Biochemist: The target is a Clostridium hydrogenase formation chaperone of the HypC/HybG/HupF family.

Target sequence: MGITIPLKVIEIKGNEAVGEINGMRKNVRIDFIDSLEEGDYILINSGVALNKVSKKDALEIKEYMDSMSKL

Starting nanobody: QVQLVESGGGLVQAGGSLTLSCVASGRTSSILAMGWFRQAPGKEREFVAAILISERLTNYADSVKGRFTISRDDAKNTVYLQMNSLKPEETAVYYCAALAPGPGGGPGPIDKYWGQGTQVTVSS

Modelled complex:
């Protein structure tokens, strides 16, 4: 079971991208996204991104994740 | 390690509907996502729709939103693309694709698998 996390897109190379959350970089597959630009925010699960999200929604998800890690 | 077979293509009038099917076989339990691409004559292959298997999250190309629906039947390892209100410019070979881990089985490299394609022709 994978966990869905938000990333900010830093670099795009073909069907792959590098995303970032909290200073950590992750490689992701972007085959199934119509268009993507650096600076966009995406949700990933198991290394696969399917949806772009707004910056606002990405930050809300991140805040939720951060609050759960403090338990 | 994953084989994909599309079906359901054919000739349809503009404004009509058609349902495509993609049956996966092989190591289907490892599939992370499945989706559809299409390639019109003289053009590059373009994304149409996808579904993330574990979360049932979907994504669509802007050009098909509201008209196409991707769905999955877990029992049959089959993904469907319901296409409504078809336009002549949607004439293309439609390809099924799947993303799955490579032979290592871990979170390492993810491979993409393609079907052979099915022709959809939308006449005006």
């Amino acid at each position: 079971m994978g966990i869905t996390i938000p990333l900010k897109v830093i670099e795009i190379k073909g069907n792959e991208a590098v995303g970032e959350i909290n200073g950590m970089r992750k490689n992701v597959r972007i085959d199934f996204i119509d268009s993507l630009e650096e600076g966009d925010y995406i949700l990933i699960n198991s290394g696969v991104a399917l949806n772009k999200v707004s910056k606002k929604d990405a930050l809300e998800i991140k805040e939720y994740m951060d609050s759960m890690s403090k338990l | 390690q994953v084989q994909l077979v599309e079906s359901g293509g054919g000739l349809v009038q503009a404004g009509g509907s058609l349902t495509l099917s993609c049956v996966a076989s092989g190591r289907t339990s490892s599939i992370l996502a499945m989706g559809w691409f299409r390639q019109a004559p003289g053009k590059e292959r373009e994304f149409v729709a996808a579904i993330l298997i574990s979360e049932r999250l979907t994504n669509y190309a802007d050009s098909v939103k509201g008209r196409f629906t991707i769905s999955r039947d877990d029992a049959k390892n089959t993904v469907y693309l319901q296409m409504n209100s078809l336009k002549p410019e949607e004439t293309a070979v439609y390809y099924c694709a799947a993303l799955a881990p490579g032979p290592g089985g871990g979170p390492g490299p993810i491979d993409k698998y393609w079907g052979q394609g099915t022709q959809v022709t939308v006449s005006s």

Where is the site?

Structural biologist: It spans target strands carrying Arg29, Asn45, Val48, Leu50 and Asn51, and loops including Asp31, Phe32 and the N-terminus. All structures and outcomes here are computed predictions, plausible but untested by experiment. Numbering is sequential along each chain.

Biochemist: What does Asn59Leu + Ile110Lys do to the nanobody?

Structural biologist: Predicted binding is far weaker. In CDR2, Asn59 hydrogen-bonds to the backbone of target Phe32 and Leu50; in CDR3, Ile110 rests against target Arg29 and Gly47. The candidate has no reliable placement. Losing those bonds or putting lysine beside arginine could each be responsible.

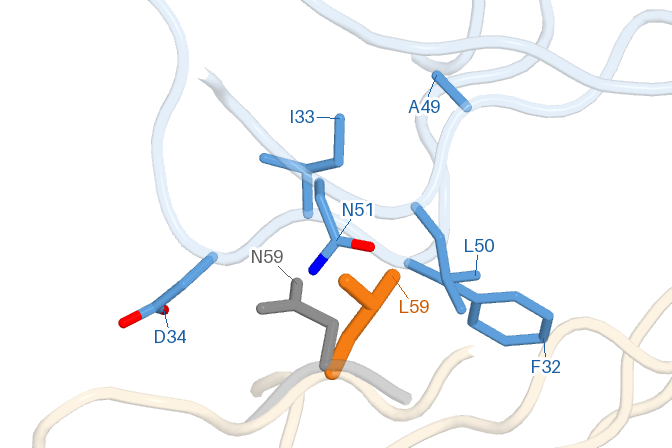
Asn59Leu overlaid on the earlier pose near target Phe32, Leu50 and Asn51, with the old side chain gray, the new orange and target residues blue. These views use one predicted model apiece and draw its polar contacts as dashes; some don't hold up in repeat predictions, and the text doesn't count them.

Biochemist: How about Gly35Leu + Leu99Val?

Structural biologist: It underperforms badly in silico, leaving its contacts uncertain. Gly35 in CDR1 grazes target Phe32, while Leu99 in CDR3 meets target Arg29, Asp31, Phe32 and Val48. Leucine may crowd the ring, and valine may fall short of it.

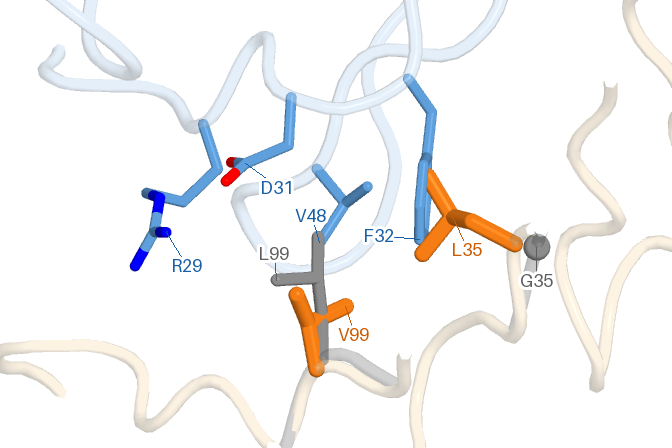
Gly35Leu + Leu99Val overlaid on the earlier pose, with target Arg29, Asp31, Phe32 and Val48.

Biochemist: And Leu32Asp, in CDR1?

Structural biologist: That is predicted to weaken binding greatly. Leucine lies against target Val48, and no dependable arrangement emerges with aspartate. A charge probably suits this hydrophobic contact poorly.

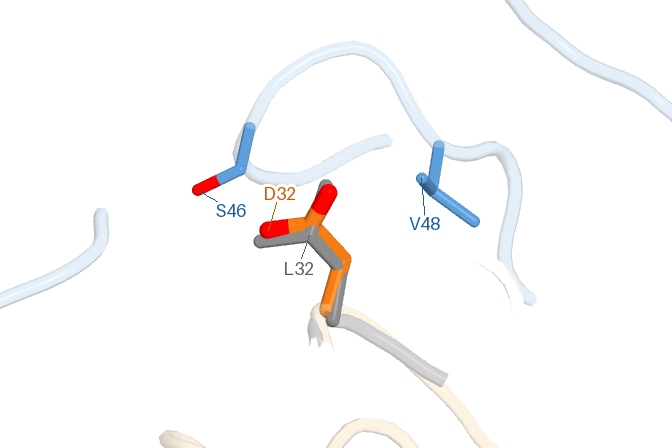
Leu32Asp with target Ser46 and Val48.

Biochemist: What happens with Ile110Tyr?

Structural biologist: Predicted binding is much weaker. Tyrosine keeps the backbone hydrogen bond to target Arg29 and the packing against Arg29 and Gly47. It also reaches target Val48 and bonds to the backbone of Ser46, so the contacts don't explain the loss.

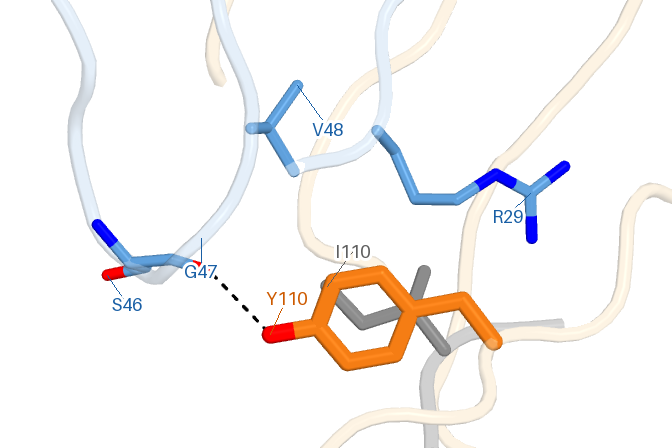
Ile110Tyr with target Arg29, Ser46, Gly47 and Val48.

Biochemist: And Gly35Tyr + Ile110Leu?

Structural biologist: This candidate falls far behind in silico and cannot be placed with confidence. Tyrosine may not fit beside target Phe32, or leucine's different branching may sit poorly against target Arg29 and Gly47.

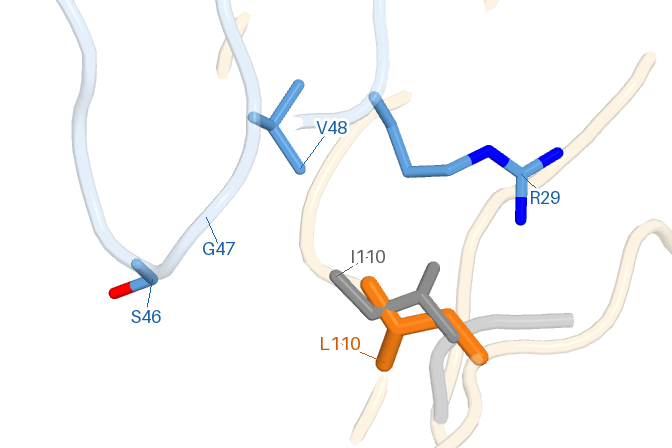
Ile110Leu overlaid on the earlier pose, with target Arg29 and Gly47.

Biochemist: What about Leu52Phe + Leu99Phe?

Structural biologist: The pair is predicted to weaken binding sharply, with no trustworthy pose. Leu52 in CDR2 touches target Asn45 and, like the binder's Leu99, target Val48. Phenylalanine is still hydrophobic, so I suspect bulk or shape at either position.

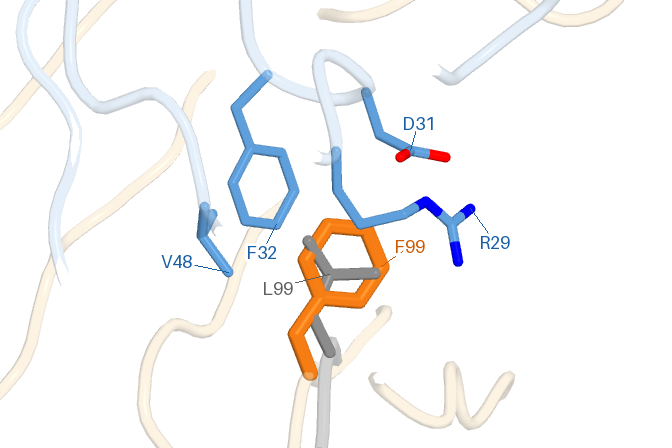
Leu99Phe with target Arg29, Asp31, Phe32 and Val48.

Biochemist: How does Met34Tyr fare, in CDR1?

Structural biologist: Predicted binding is weaker. Either side chain only brushes target Phe32. Elsewhere, binder Ser54 and Glu55 gain hydrogen bonds to target Asn45, and Glu55 to target Thr4, but binder Ala97 loses its packing against Phe32. That packing may matter more than the polar gains.

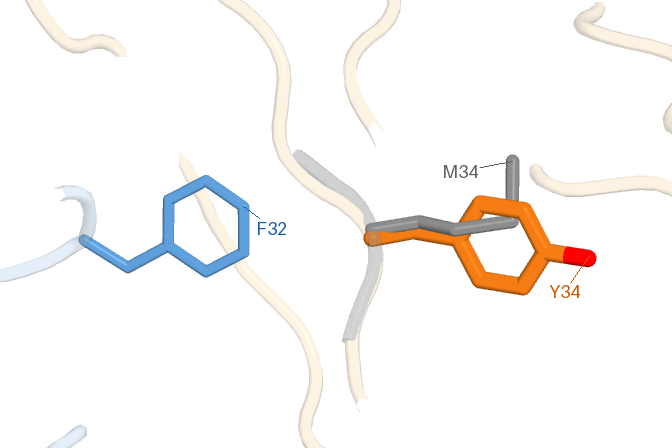
Met34Tyr with target Phe32.

Biochemist: And Lys112Arg, in CDR3?

Structural biologist: It outperforms the starting design in silico and becomes the current lead. Arginine loses lysine's packing against target Asp31 but keeps the salt bridge, and remains near the like-charged target Arg29. Its broader guanidinium group adds a hydrogen bond to target Asn15, which may explain the gain.

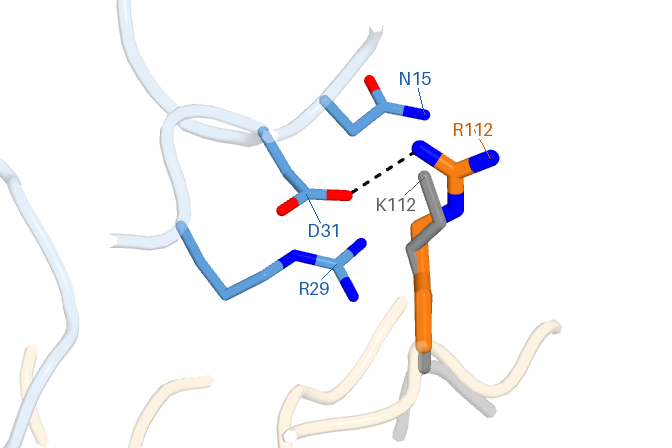
Lys112Arg with target Asn15, Arg29 and Asp31.

Biochemist: What does Ile53Trp do, in CDR2?

Structural biologist: Predicted binding is about the same, so isoleucine stays. Neither residue makes lasting contact with the target, which probably leaves the larger ring nothing to contribute.

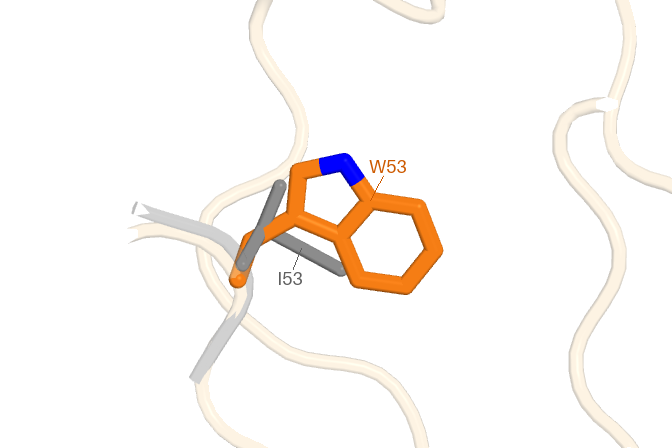
Ile53Trp, with no target residue close enough to draw.

Biochemist: And Asn59Ser + Arg112Gly?

Structural biologist: In silico it greatly underperforms the current lead, and its position is unresolved. Serine may be too short for asparagine's hydrogen bonds to target Phe32, Leu50 and Asn51, while glycine cannot form the salt bridge with target Asp31. I can't separate the two effects.

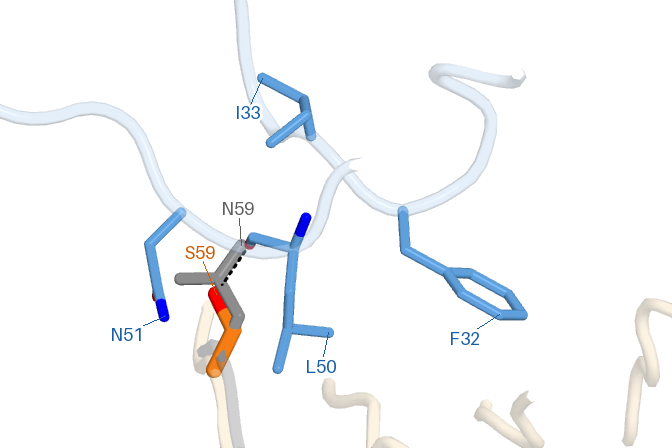
Asn59Ser with target Phe32, Leu50 and Asn51.

Biochemist: How about Ser54Gln + Leu57Ile, both in CDR2?

Structural biologist: Predicted binding is stronger, and both join the current lead. Serine only skims target Asn45, whereas the longer glutamine reaches target Met1. Isoleucine touches target Leu50 more lightly than leucine does, but binder Ala50 now meets that residue, and binder Glu55 meets target Asn45. The gain may reflect the whole loop resettling.

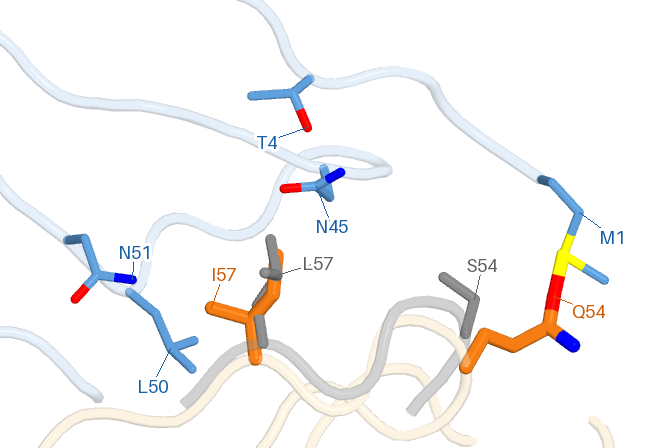
Ser54Gln + Leu57Ile with target Met1, Asn45, Leu50 and Asn51.

Biochemist: What about Glu55Val + Gly106Arg?

Structural biologist: Together they are predicted to weaken binding markedly. Position 55 in CDR2 trades target Asn45 for Gly2, while position 106 in CDR3 has no stable contact either way. Binder Ile57 replaces Ala50 against target Leu50, and binder Leu52 loses target Asn45. Perhaps leaving Asn45 uncovered is costly.

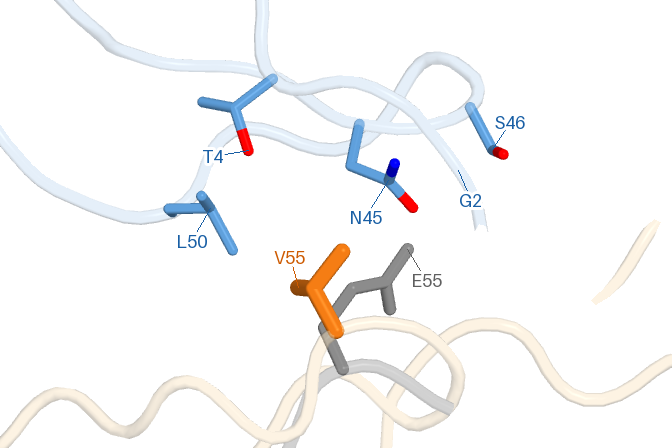
Glu55Val with target Gly2, Thr4 and Asn45.

Biochemist: And Leu52Gly + Glu55Val?

Structural biologist: This pair is predicted to strengthen binding and is carried forward. Glycine gives up leucine's packing against target Asn45, Val48 and Leu50, but valine now nestles against target Gly2, Thr4 and Asn45. Target Leu50 gains binder Ile57 as a partner and loses Ala50 and Asn59, the latter now leaning on target Asn51. Removing the leucine may give valine room to settle.

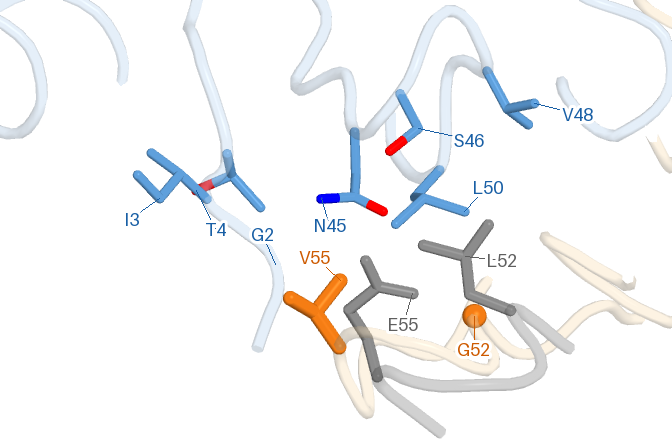
Leu52Gly + Glu55Val with target Gly2, Thr4, Asn45, Val48 and Leu50.

Biochemist: What does Gly106Arg do alone?

Structural biologist: It roughly matches the current lead in silico and isn't kept. Neither residue engages the target steadily, though binder Leu32 loses contact with target Ser46. This suggests its earlier pairing suffers from valine alongside binder Leu52, although the backgrounds differ.

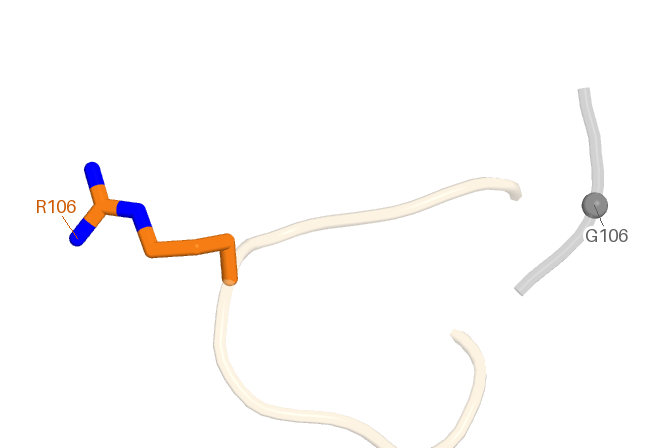
Gly106Arg, with the old binder overlaid on the new pose and no target residue close enough to draw.

Biochemist: And Gly35Leu alone?

Structural biologist: Predicted binding is far weaker, with no credible placement. Glycine just touches target Phe32, and every candidate enlarging it fares badly, so there is probably no space for a bulky side chain.

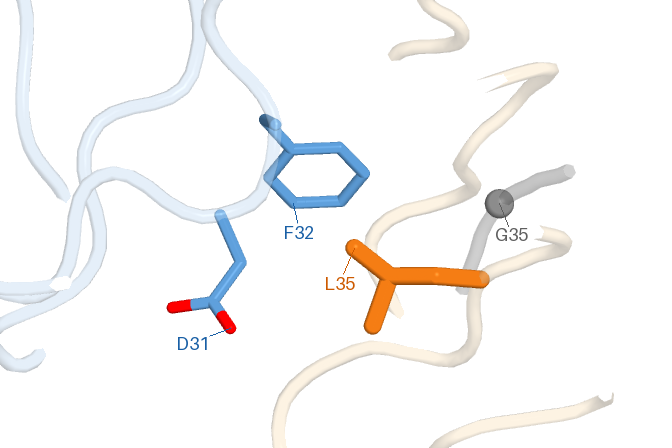
Gly35Leu with target Asp31 and Phe32.

Biochemist: How does Val55Ser fare?

Structural biologist: It underperforms in silico. Valine's packing against target Gly2, Thr4 and Asn45 gives way to glancing contacts with Thr4, Asn45 and Leu50. Small, polar serine apparently fills this patch less well.

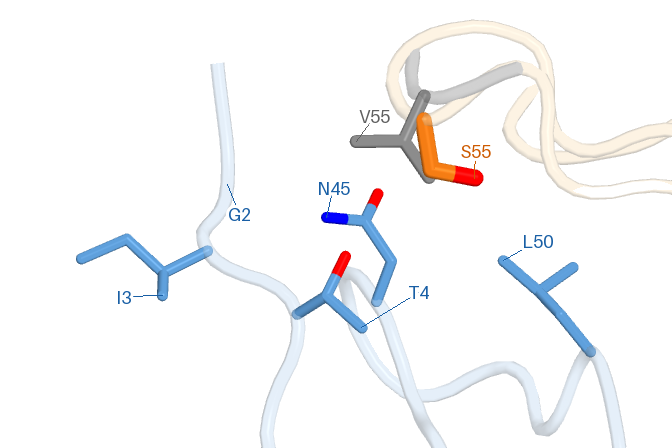
Val55Ser with target Gly2, Thr4, Asn45 and Leu50.

Biochemist: Which design is best overall?

Structural biologist: The one carrying Leu52Gly + Ser54Gln + Glu55Val + Leu57Ile + Lys112Arg. Its interface is confidently modelled, and predicted binding is far stronger than at the start.

Its sequence: QVQLVESGGGLVQAGGSLTLSCVASGRTSSILAMGWFRQAPGKEREFVAAIGIQVRITNYADSVKGRFTISRDDAKNTVYLQMNSLKPEETAVYYCAALAPGPGGGPGPIDRYWGQGTQVTVSS

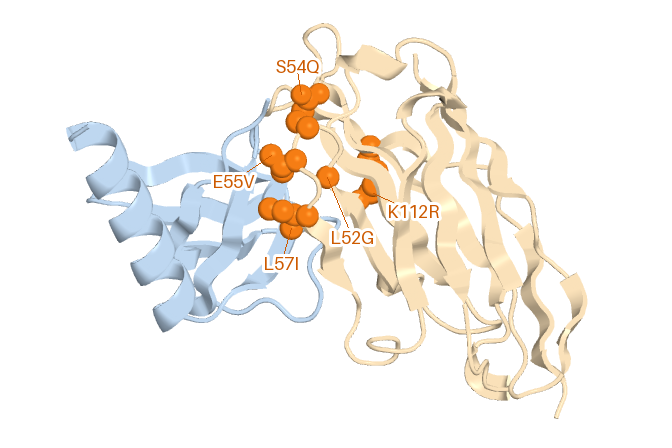
The final complex, with the target pale blue, the binder pale orange and side chains differing from the start as orange spheres.

Biochemist: So what does this target want from a binder?

Structural biologist: The predictions favor a snug hydrophobic pocket for target Phe32, formed by binder Ala33, Phe37, Phe47, Ala50, Ala97 and Leu99, with Gly35 left small. Around it, they favor nonpolar Leu32 against target Val48, branched Ile110 against target Arg29 and Gly47, and the Asn59 amide bonding to Phe32's backbone. Arg112 supplies a positive charge for target Asp31, though its bond to Asn15 is absent from the final model. In CDR2, they favor compact hydrophobic residues: Ile57 on target Leu50, and Val55, paired with Gly52, on target Gly2, Thr4 and Asn45.

They disfavor bulk at binder position 35, aspartate at 32, tyrosine at 34 or 110, and serine at 55. Substitutions at 59 and 99 also look risky, though that evidence comes only from pairs.